# Mutating a nanobody against an FMN reductase-like protein

The starting design is a 122-residue nanobody (VHH) directed at an NADPH-dependent FMN reductase-like domain-containing protein from Actinomycetes. All structures and binding effects described here are computed, and none is measured. Residues are numbered sequentially along each chain, without an antibody numbering scheme.

Target sequence: MRMLVIIGSPRPHSSTGRLAAACADAVGSTGGEVRSIELARVPRSDLSRLALPERVDAVDAIVLASPVHHSGYSGLLKTALDELPRTGFAGKAVGLVAHGSGPRTGNVVCDQLRTVARSLGGWVVPTQIAACPEDFVVVREGRGSRPAGGTATMPDAALADRIDRFAAELHRCTAMLGLTVGTGAEAGPV

Starting nanobody: QVQLQESGGGLVQAGGSLRLSCAASGRTDSVYIMGWFRQAPGKEREFVAAVYMSSRSSYNADSVKGRFTISRDNAKNTVSLQMNSLKPEDTAVYYCAAVESVRGGEAEFDYWGQGTQVTVSS

Co-folded model of the target and the binder:
């Protein structure tokens, strides 16, 4: 499976980006080839030069990752997605990822992105990843060790388990779509 | 009361591969997370990768993403680190570590192995 992750946070090194990276790692650990676009690293005047339709055409699966902005997905992500044709996600598996300040707000954003992804012809997997800061743990080297240790932030066990299901659904959906699309003559009506 | 023993370190050419293993013994049913840290000479110890013993989800540091894969075998109480496309910058002592519990959104590695040397020559 070839997968493109589109990170719609307007800030680099964001919590949205960290969450998206955890999802990408889960897909990659099961044999996926994953590439990411951080929209924050693209000047706003250059979004149309990103050639997003060509990048989407080159992959089998898409992950849309957004922060929660006013109970919606980011305007930056919306602007990028508006470069796509009506059928921009046709024949592709789609996964939805959102990061917000509270436990329920990410699901609203994922639901909005589900509508957008379906209108672009995408096959959106049932499991969506909505997370907040409380869904992560800070891992530390430990006290008493010298020198003072490094730290990392990783999903907690429940979020990690959901990310596993999300990745498995993307692999399964892509495989099913590959059988239908790859056989063309046997695909039948939509 | 968890003991950790690393193996599989050694000397390897740049671009090569190595597989580290860590065997856990003692009260292994209480281990929540297992992972790997590394320390290059003169540098701080840094996180490499970790996995939950109850799920398949793992986390890799940015510096090794796409090159290293952590895996587990709960039946053998073992975690492994597959290291591919090795670079001279990966030269370090690699430590296996384990977490018994998470408290207040923090996971501290309570148990440490002795370390195994990995040397990547150019």
């Amino acid at each position: 499976m070839r997968m493109l992750v589109i990170i719609g946070s307007p800030r680099p090194h964001s919590s949205t980006g960290r969450l998206a990276a955890a999802c990408a790692d889960a897909v990659g650990s099961t044999g996926g080839e994953v590439r990411s676009i951080e929209l924050a690293r693209v000047p706003r005047s250059d979004l149309s030069r990103l050639a997003l339709p060509e990048r989407v055409d080159a992959v089998d699966a898409i992950v849309l990752a957004s922060p929660v902005h006013h109970s919606g997905y980011s305007g930056l992500l919306k602007t990028a997605l508006d470069e796509l044709p009506r059928t921009g996600f046709a024949g592709k598996a789609v996964g939805l990822v959102a990061h917000g300040s509270g436990p329920r707000t990410g699901n609203v954003v994922c639901d909005q992105l589900r509508t957008v992804a379906r209108s672009l012809g995408g096959w959106v997997v049932p499991t969506q990843i909505a997370a907040c800061p409380e869904d992560f743990v800070v891992v530390r080297e430990g006290r008493g060790s010298r020198p003072a240790g490094g730290t990392a932030t990783m999903p907690d066990a429940a979020l990690a388990d959901r990310i596993d299901r999300f990745a498995a659904e993307l692999h399964r959906c892509t495989a099913m779509l590959g059988l239908t699309v790859g056989t063309g003559a046997e695909a039948g009506p939509v | 009361q968890v003991q950790l023993q690393e193996s599989g370190g050694g000397l390897v050419q740049a671009g090569g591969s190595l597989r580290l293993s860590c065997a856990a013994s003692g009260r292994t049913d209480s281990v929540y997370i297992m992972g790997w840290f590394r320390q290059a000479p003169g540098k701080e110890r840094e996180f490499v990768a970790a996995v939950y013993m109850s799920s398949r989800s793992s986390y890799n540091a940015d510096s090794v993403k796409g090159r290293f894969t952590i895996s587990r075998d709960n039946a053998k109480n073992t975690v492994s680190l597959q290291m591919n496309s090795l670079k001279p910058e990966d030269t370090a002592v690699y430590y296996c570590a384990a977490v018994e519990s998470v408290r207040g959104g923090e996971a501290e590695f309570d148990y440490w192995g002795q370390g195994t040397q990995v040397t990547v020559s150019s």

CDR3 lies along the target strand spanning V137 to R140. The binder's G105 and A107 form backbone hydrogen bonds with this strand, while its V102, A107 and F109 rest against the target's V137 and V139. Binder residues E106 and E108 form salt bridges with target residues R140 and R143, respectively.

In CDR2, A50, Y52 and Y59 gather around the target's M154, and S57 reaches the target helix carrying A160 and D164. The framework also takes part: F37, R45 and W112 surround the target's E141, and F47 meets its A152.

Each mutant is made from the current lead, the best design so far, and compared with it.

## 1. R103K

The R103K mutant is predicted to keep roughly the affinity of the starting design. Neither side chain makes a lasting target contact at this CDR3 position, and the positive charge is preserved, which probably explains the indifference. In CDR2, hydrogen bonding to the target's D164 merely rearranges. The starting design remains the current lead.

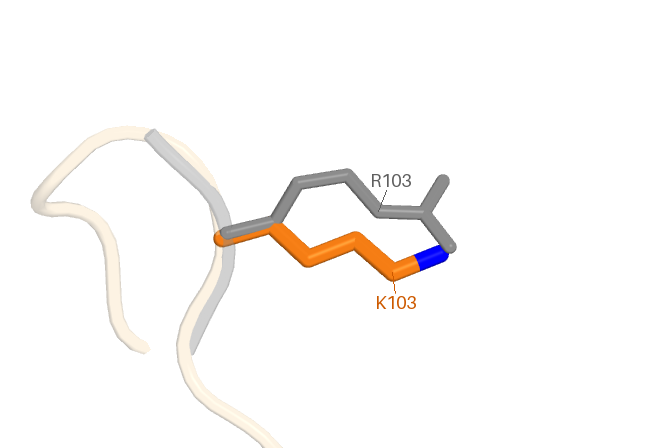
Close-up of R103K, with the old side chain in gray and the new one in orange; target residues, blue in these close-ups, are too distant to be drawn here. Only one of the repeated predictions is pictured each time, with dashes for its possible hydrogen bonds; only those that persist from model to model count as bonds in the text.

## 2. Y32L, S57Y, A107N

In the prediction, Y32L, S57Y and A107N together seem to hurt binding. The mutant has no reliable placement on the target. In the lead, Y32 in CDR1 only grazes the target's A157, S57 hydrogen-bonds to the target's D164 and A160 backbone, and A107 sits against the target's V139. Tyrosine may crowd the helix, and asparagine may be too polar beside a valine, but the effects cannot be separated. All are dropped.

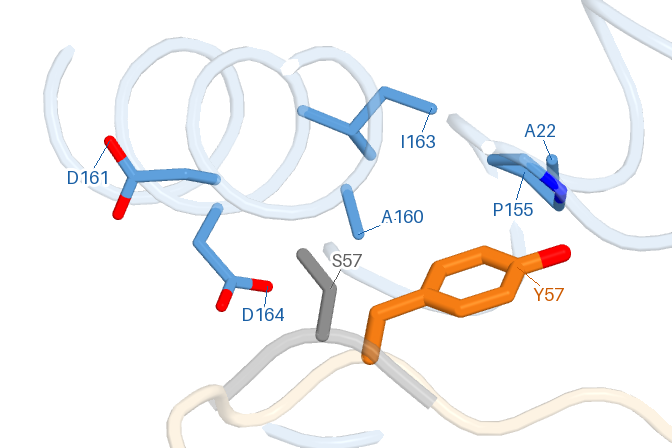
Close-up of S57Y with target residues A22, P155, A160, D161, I163 and D164.

## 3. Y52Q, V102P

The binder is changed by Y52Q and V102P, and the computed result is impaired binding. No dependable complex emerges. The Y52 ring normally covers the target from M154 to A157, along with A160, and V102 touches the target's V137. Glutamine lacks that broad aromatic face, while proline constrains CDR3. Either could be responsible, and neither is kept.

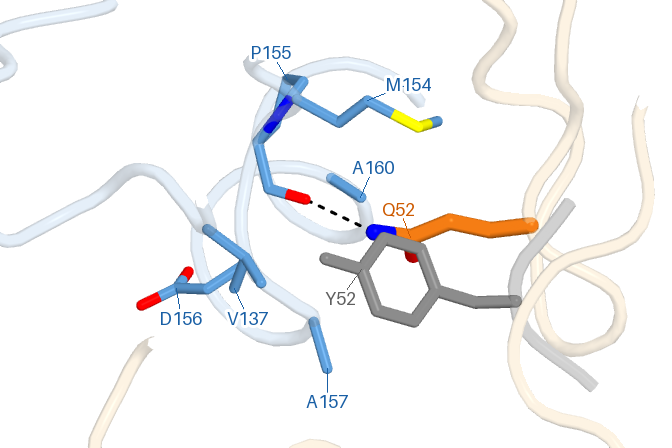
Close-up of Y52Q with target residues V137, M154, P155, D156, A157 and A160.

## 4. A107I, F109E

Consider A107I with F109E, a pair that tends to worsen modelled binding. The binder's position becomes uncertain. Both original side chains lean on the target's V139. Glutamate would put a charge against this nonpolar residue and near the target's acidic E141, while β-branched isoleucine could fit awkwardly. Both explanations are conjecture, and the lead stands.

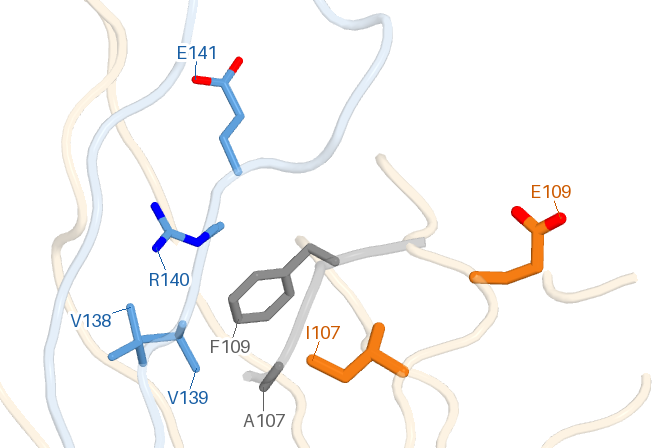
Close-up of A107I and F109E, laid onto the earlier design's pose, with target residues V138, V139, R140 and E141.

## 5. S57E

S57E renders the binder less potent in the prediction. This mutation alone leaves it without a convincing binding mode. Serine fits close to the target helix and hydrogen-bonds to D164. Glutamate is longer and brings negative charge toward the target's D161 and D164, so crowding and repulsion are both plausible. S57 stays.

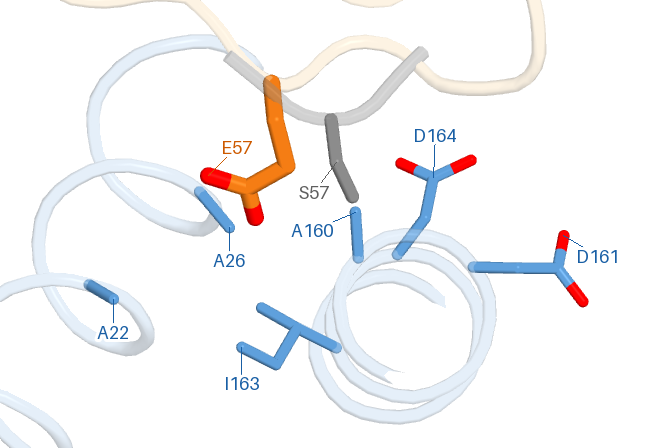
Close-up of S57E with target residues A22, A26, A160, D161, I163 and D164.

## 6. V102P

The V102P mutant is expected to lose affinity. It cannot be placed reliably, so this mutation does harm even without Y52Q. Proline replaces the valine that meets the target's V137, and it also restricts the backbone and removes an amide hydrogen. That may distort CDR3 just before it pairs with the target strand. V102 is retained.

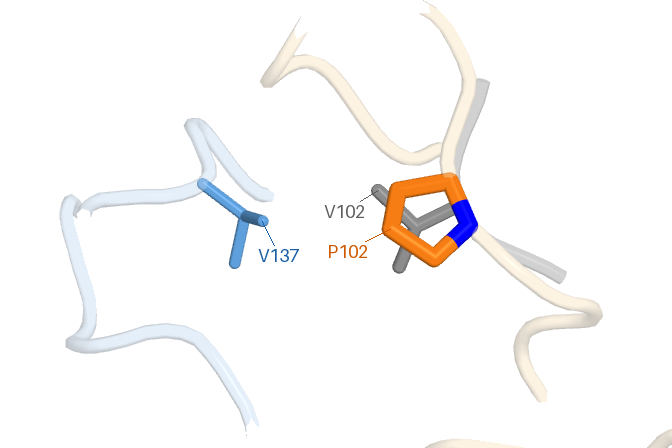
Close-up of V102P with target residue V137.

## 7. S57T, F109L

S57T combined with F109L seems to weaken predicted binding. Again, no trustworthy complex is obtained. Threonine keeps the hydroxyl but adds a methyl group where space beside the target helix may be limited. Leucine remains hydrophobic but removes the ring that rests on the target's V139. This mutant cannot apportion the loss, and both mutations are discarded.

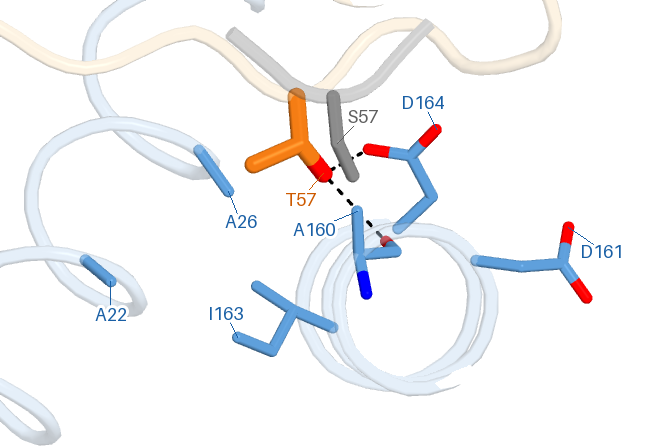
Close-up of S57T with target residues A22, A26, A160, D161, I163 and D164.

## 8. Y32F, A107L

With Y32F and A107L, what follows is an enhancement of computed binding. F32 skims the target's A157 just as tyrosine did. L107 preserves the backbone hydrogen bonds to the target's V138 and R140, and extends its side-chain contact from V139 to V137 and M154. Filling this hydrophobic patch is a plausible source of the gain, although leucine is not tested alone.

Elsewhere, the binder's E44 gains a salt bridge to the target's R146, and V102 loses its contact with the target's V137. This mutant becomes the current lead.

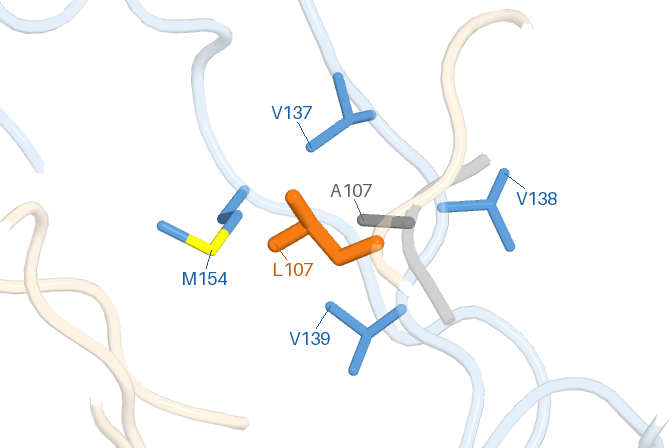
Close-up of A107L with target residues V137, V138, V139 and M154.

## 9. F32Y, E100L, R103K, E106T

Taken together, F32Y, E100L, R103K and E106T tend to improve predicted binding. The restored Y32 still only brushes the target's A157, and position 100 makes no persistent contact with either side chain. In the lead, R103 lies near the like-charged target residue R143, which K103 touches only lightly. T106 gives up the salt bridge to the target's R140 but still lies against it.

Reduced repulsion may contribute, though no single mutation can be credited. The salt bridge appears dispensable in this combination. All four mutations are carried forward.

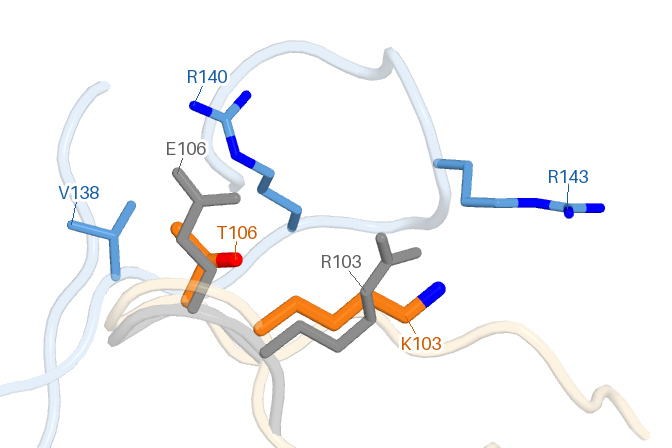
Close-up of E106T and R103K with target residues V138, R140 and R143.

## 10. V99A

V99A makes the binder more potent in the model. Neither residue at this position near the base of CDR3 steadily touches the target. The binder's E44 gains a hydrogen bond to the target's G149 backbone, while its S55 loses one to D164 and its L107 slips off V139. The smaller side chain may let the loop settle differently, but the contacts do not explain the gain. A99 joins the lead.

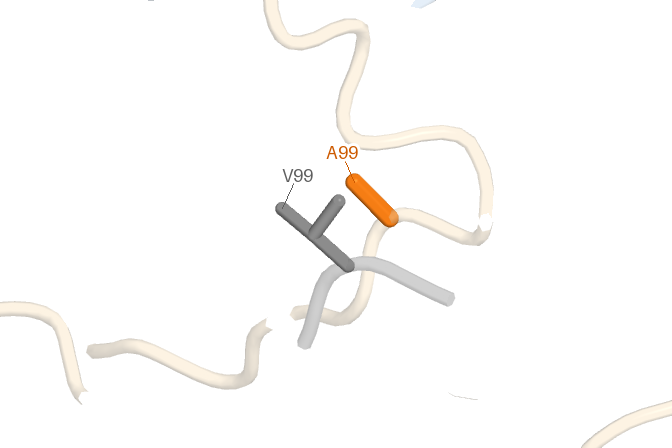
Close-up of V99A, with no target residue near enough to be drawn.

## 11. L107H

The L107H mutant is predicted to lose affinity. Histidine keeps the contacts with the target's V137 and M154 and the backbone bonds to V138 and R140, although the binder's E44 loses its bond to G149. With the local contacts so similar, the likely difference is chemical: a polar imidazole suits valine and methionine less well than leucine does. L107 stays.

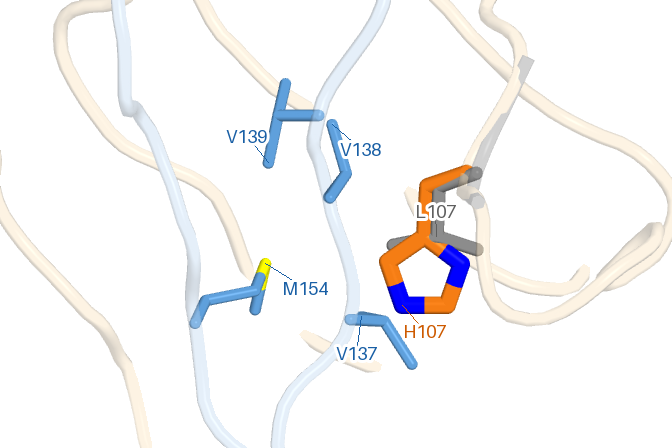
Close-up of L107H with target residues V137, V138, V139 and M154.

## 12. F109L

On its own, F109L seems to hurt modelled binding. Like phenylalanine in the lead, leucine touches the target's V139 and forms backbone hydrogen bonds with R140 and G142. The changes lie elsewhere: the binder's F37 loses contact with the target's E141, and CDR2 trades contacts with A157 and A160 for bonds to D164. The phenyl ring may seat the whole interface better, and it is retained.

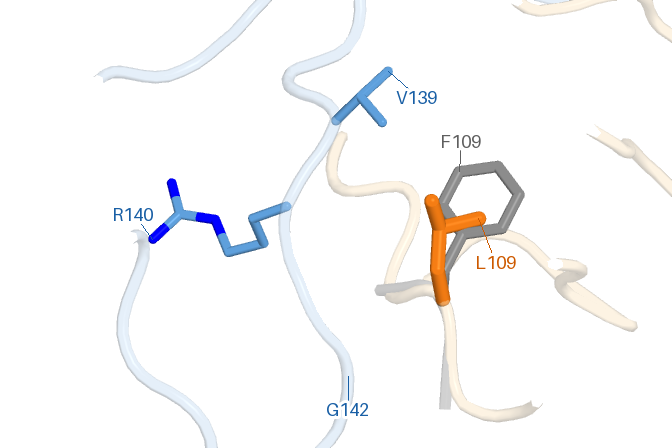
Close-up of F109L with target residues V139, R140 and G142.

## 13. F109W

The binder is changed by F109W, and predicted binding suffers. Tryptophan makes only glancing contact with the target's V139, R140 and E141, and the backbone hydrogen bonds at position 109 disappear. The binder's L107 also loses its bond to R140 and its contact with M154. The larger ring probably pries CDR3 away from the strand, which suggests a site suited to phenylalanine's size and shape. The lead is unchanged.

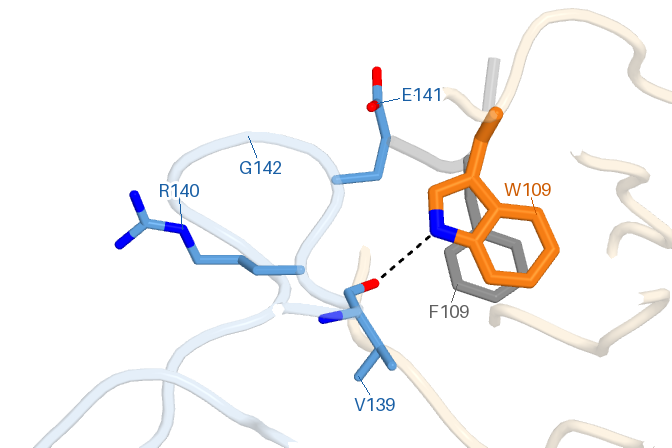
Close-up of F109W with target residues V139, R140, E141 and G142.

## 14. D29S, R56G, S101G

Consider D29S, R56G and S101G, which together tend to improve computed binding. These binder positions lie in CDR1, CDR2 and CDR3, respectively, and none holds a steady target contact before or after. The backbone of framework residue G66 gains a hydrogen bond to the target's D25, while E44 loses its bond to the target's G149. Glycines may relieve loop strain, but the contacts offer no clear explanation. The mutant becomes the current lead.

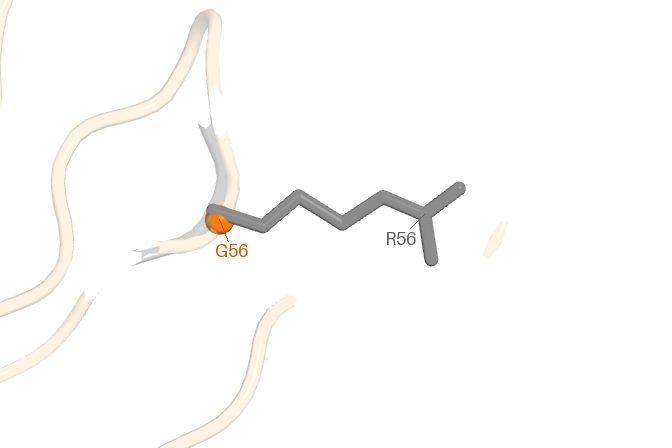
Close-up of R56G, with no target residue near enough to be drawn.

## 15. Y52A

Y52A renders the binder far less potent in the prediction. No credible bound arrangement remains. In the lead, tyrosine lies across the target's M154, D156, A157 and A160 and hydrogen-bonds to the backbone of P155 and A157. Alanine can supply neither that surface nor the hydroxyl, which points to Y52 as an anchor. The mutation is rejected.

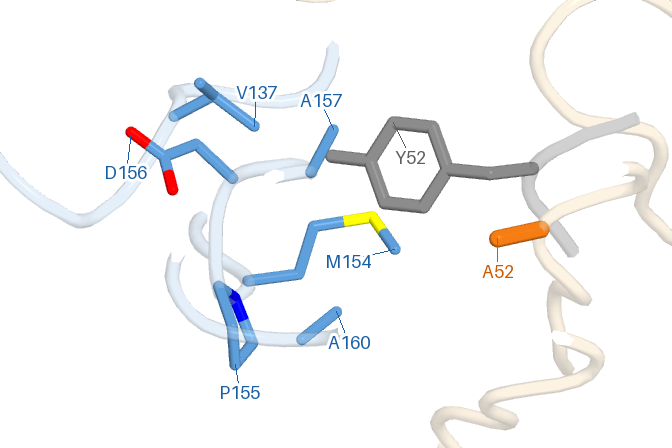
Close-up of Y52A with target residues V137, M154, P155, D156, A157 and A160.

## Final design and what the target favors

The best design is mutant 14, which is predicted to bind far better than the start and has a confidently modelled interface. It carries D29S, R56G, V99A, E100L, S101G, R103K, E106T and A107L.

Final nanobody: QVQLQESGGGLVQAGGSLRLSCAASGRTSSVYIMGWFRQAPGKEREFVAAVYMSSGSSYNADSVKGRFTISRDNAKNTVSLQMNSLKPEDTAVYYCAAALGVKGGTLEFDYWGQGTQVTVSS

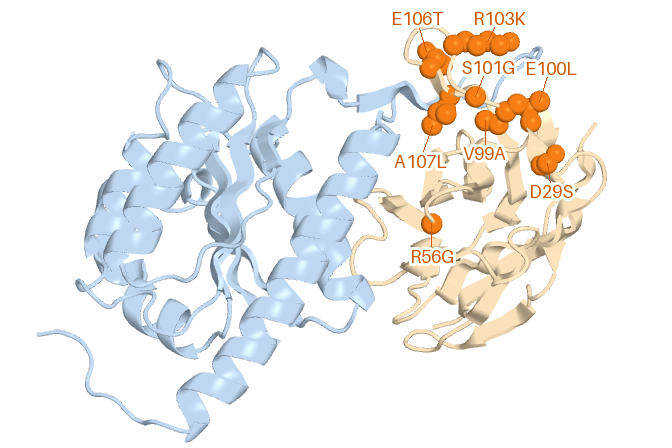
The final complex, with the target in pale blue, the binder in pale orange and side chains that differ from the start as orange spheres.

The predictions favor a CDR3 that pairs its backbone with the target's V138 and R140 and covers V137, V139 and M154 with nonpolar side chains. That means valine at binder position 102, leucine at 107 and phenylalanine at 109. In CDR2, they favor tyrosine at 52, spanning the target surface from M154 to A160, and a small hydrogen-bonding serine at 57 beside D164. Framework contacts with the target's E141 and D25 complete the interface, though these binder residues are untested. Smaller residues at 56, 99 and 101, away from direct contact, accompany predicted gains for unclear reasons.

The predictions argue against removing the ring at 52, or placing glutamate at 57, proline at 102, histidine at 107, or leucine or tryptophan at 109. Other bulkier replacements at 57, asparagine or isoleucine at 107 and glutamate at 109 also fare poorly, but are seen only in combination with other mutations.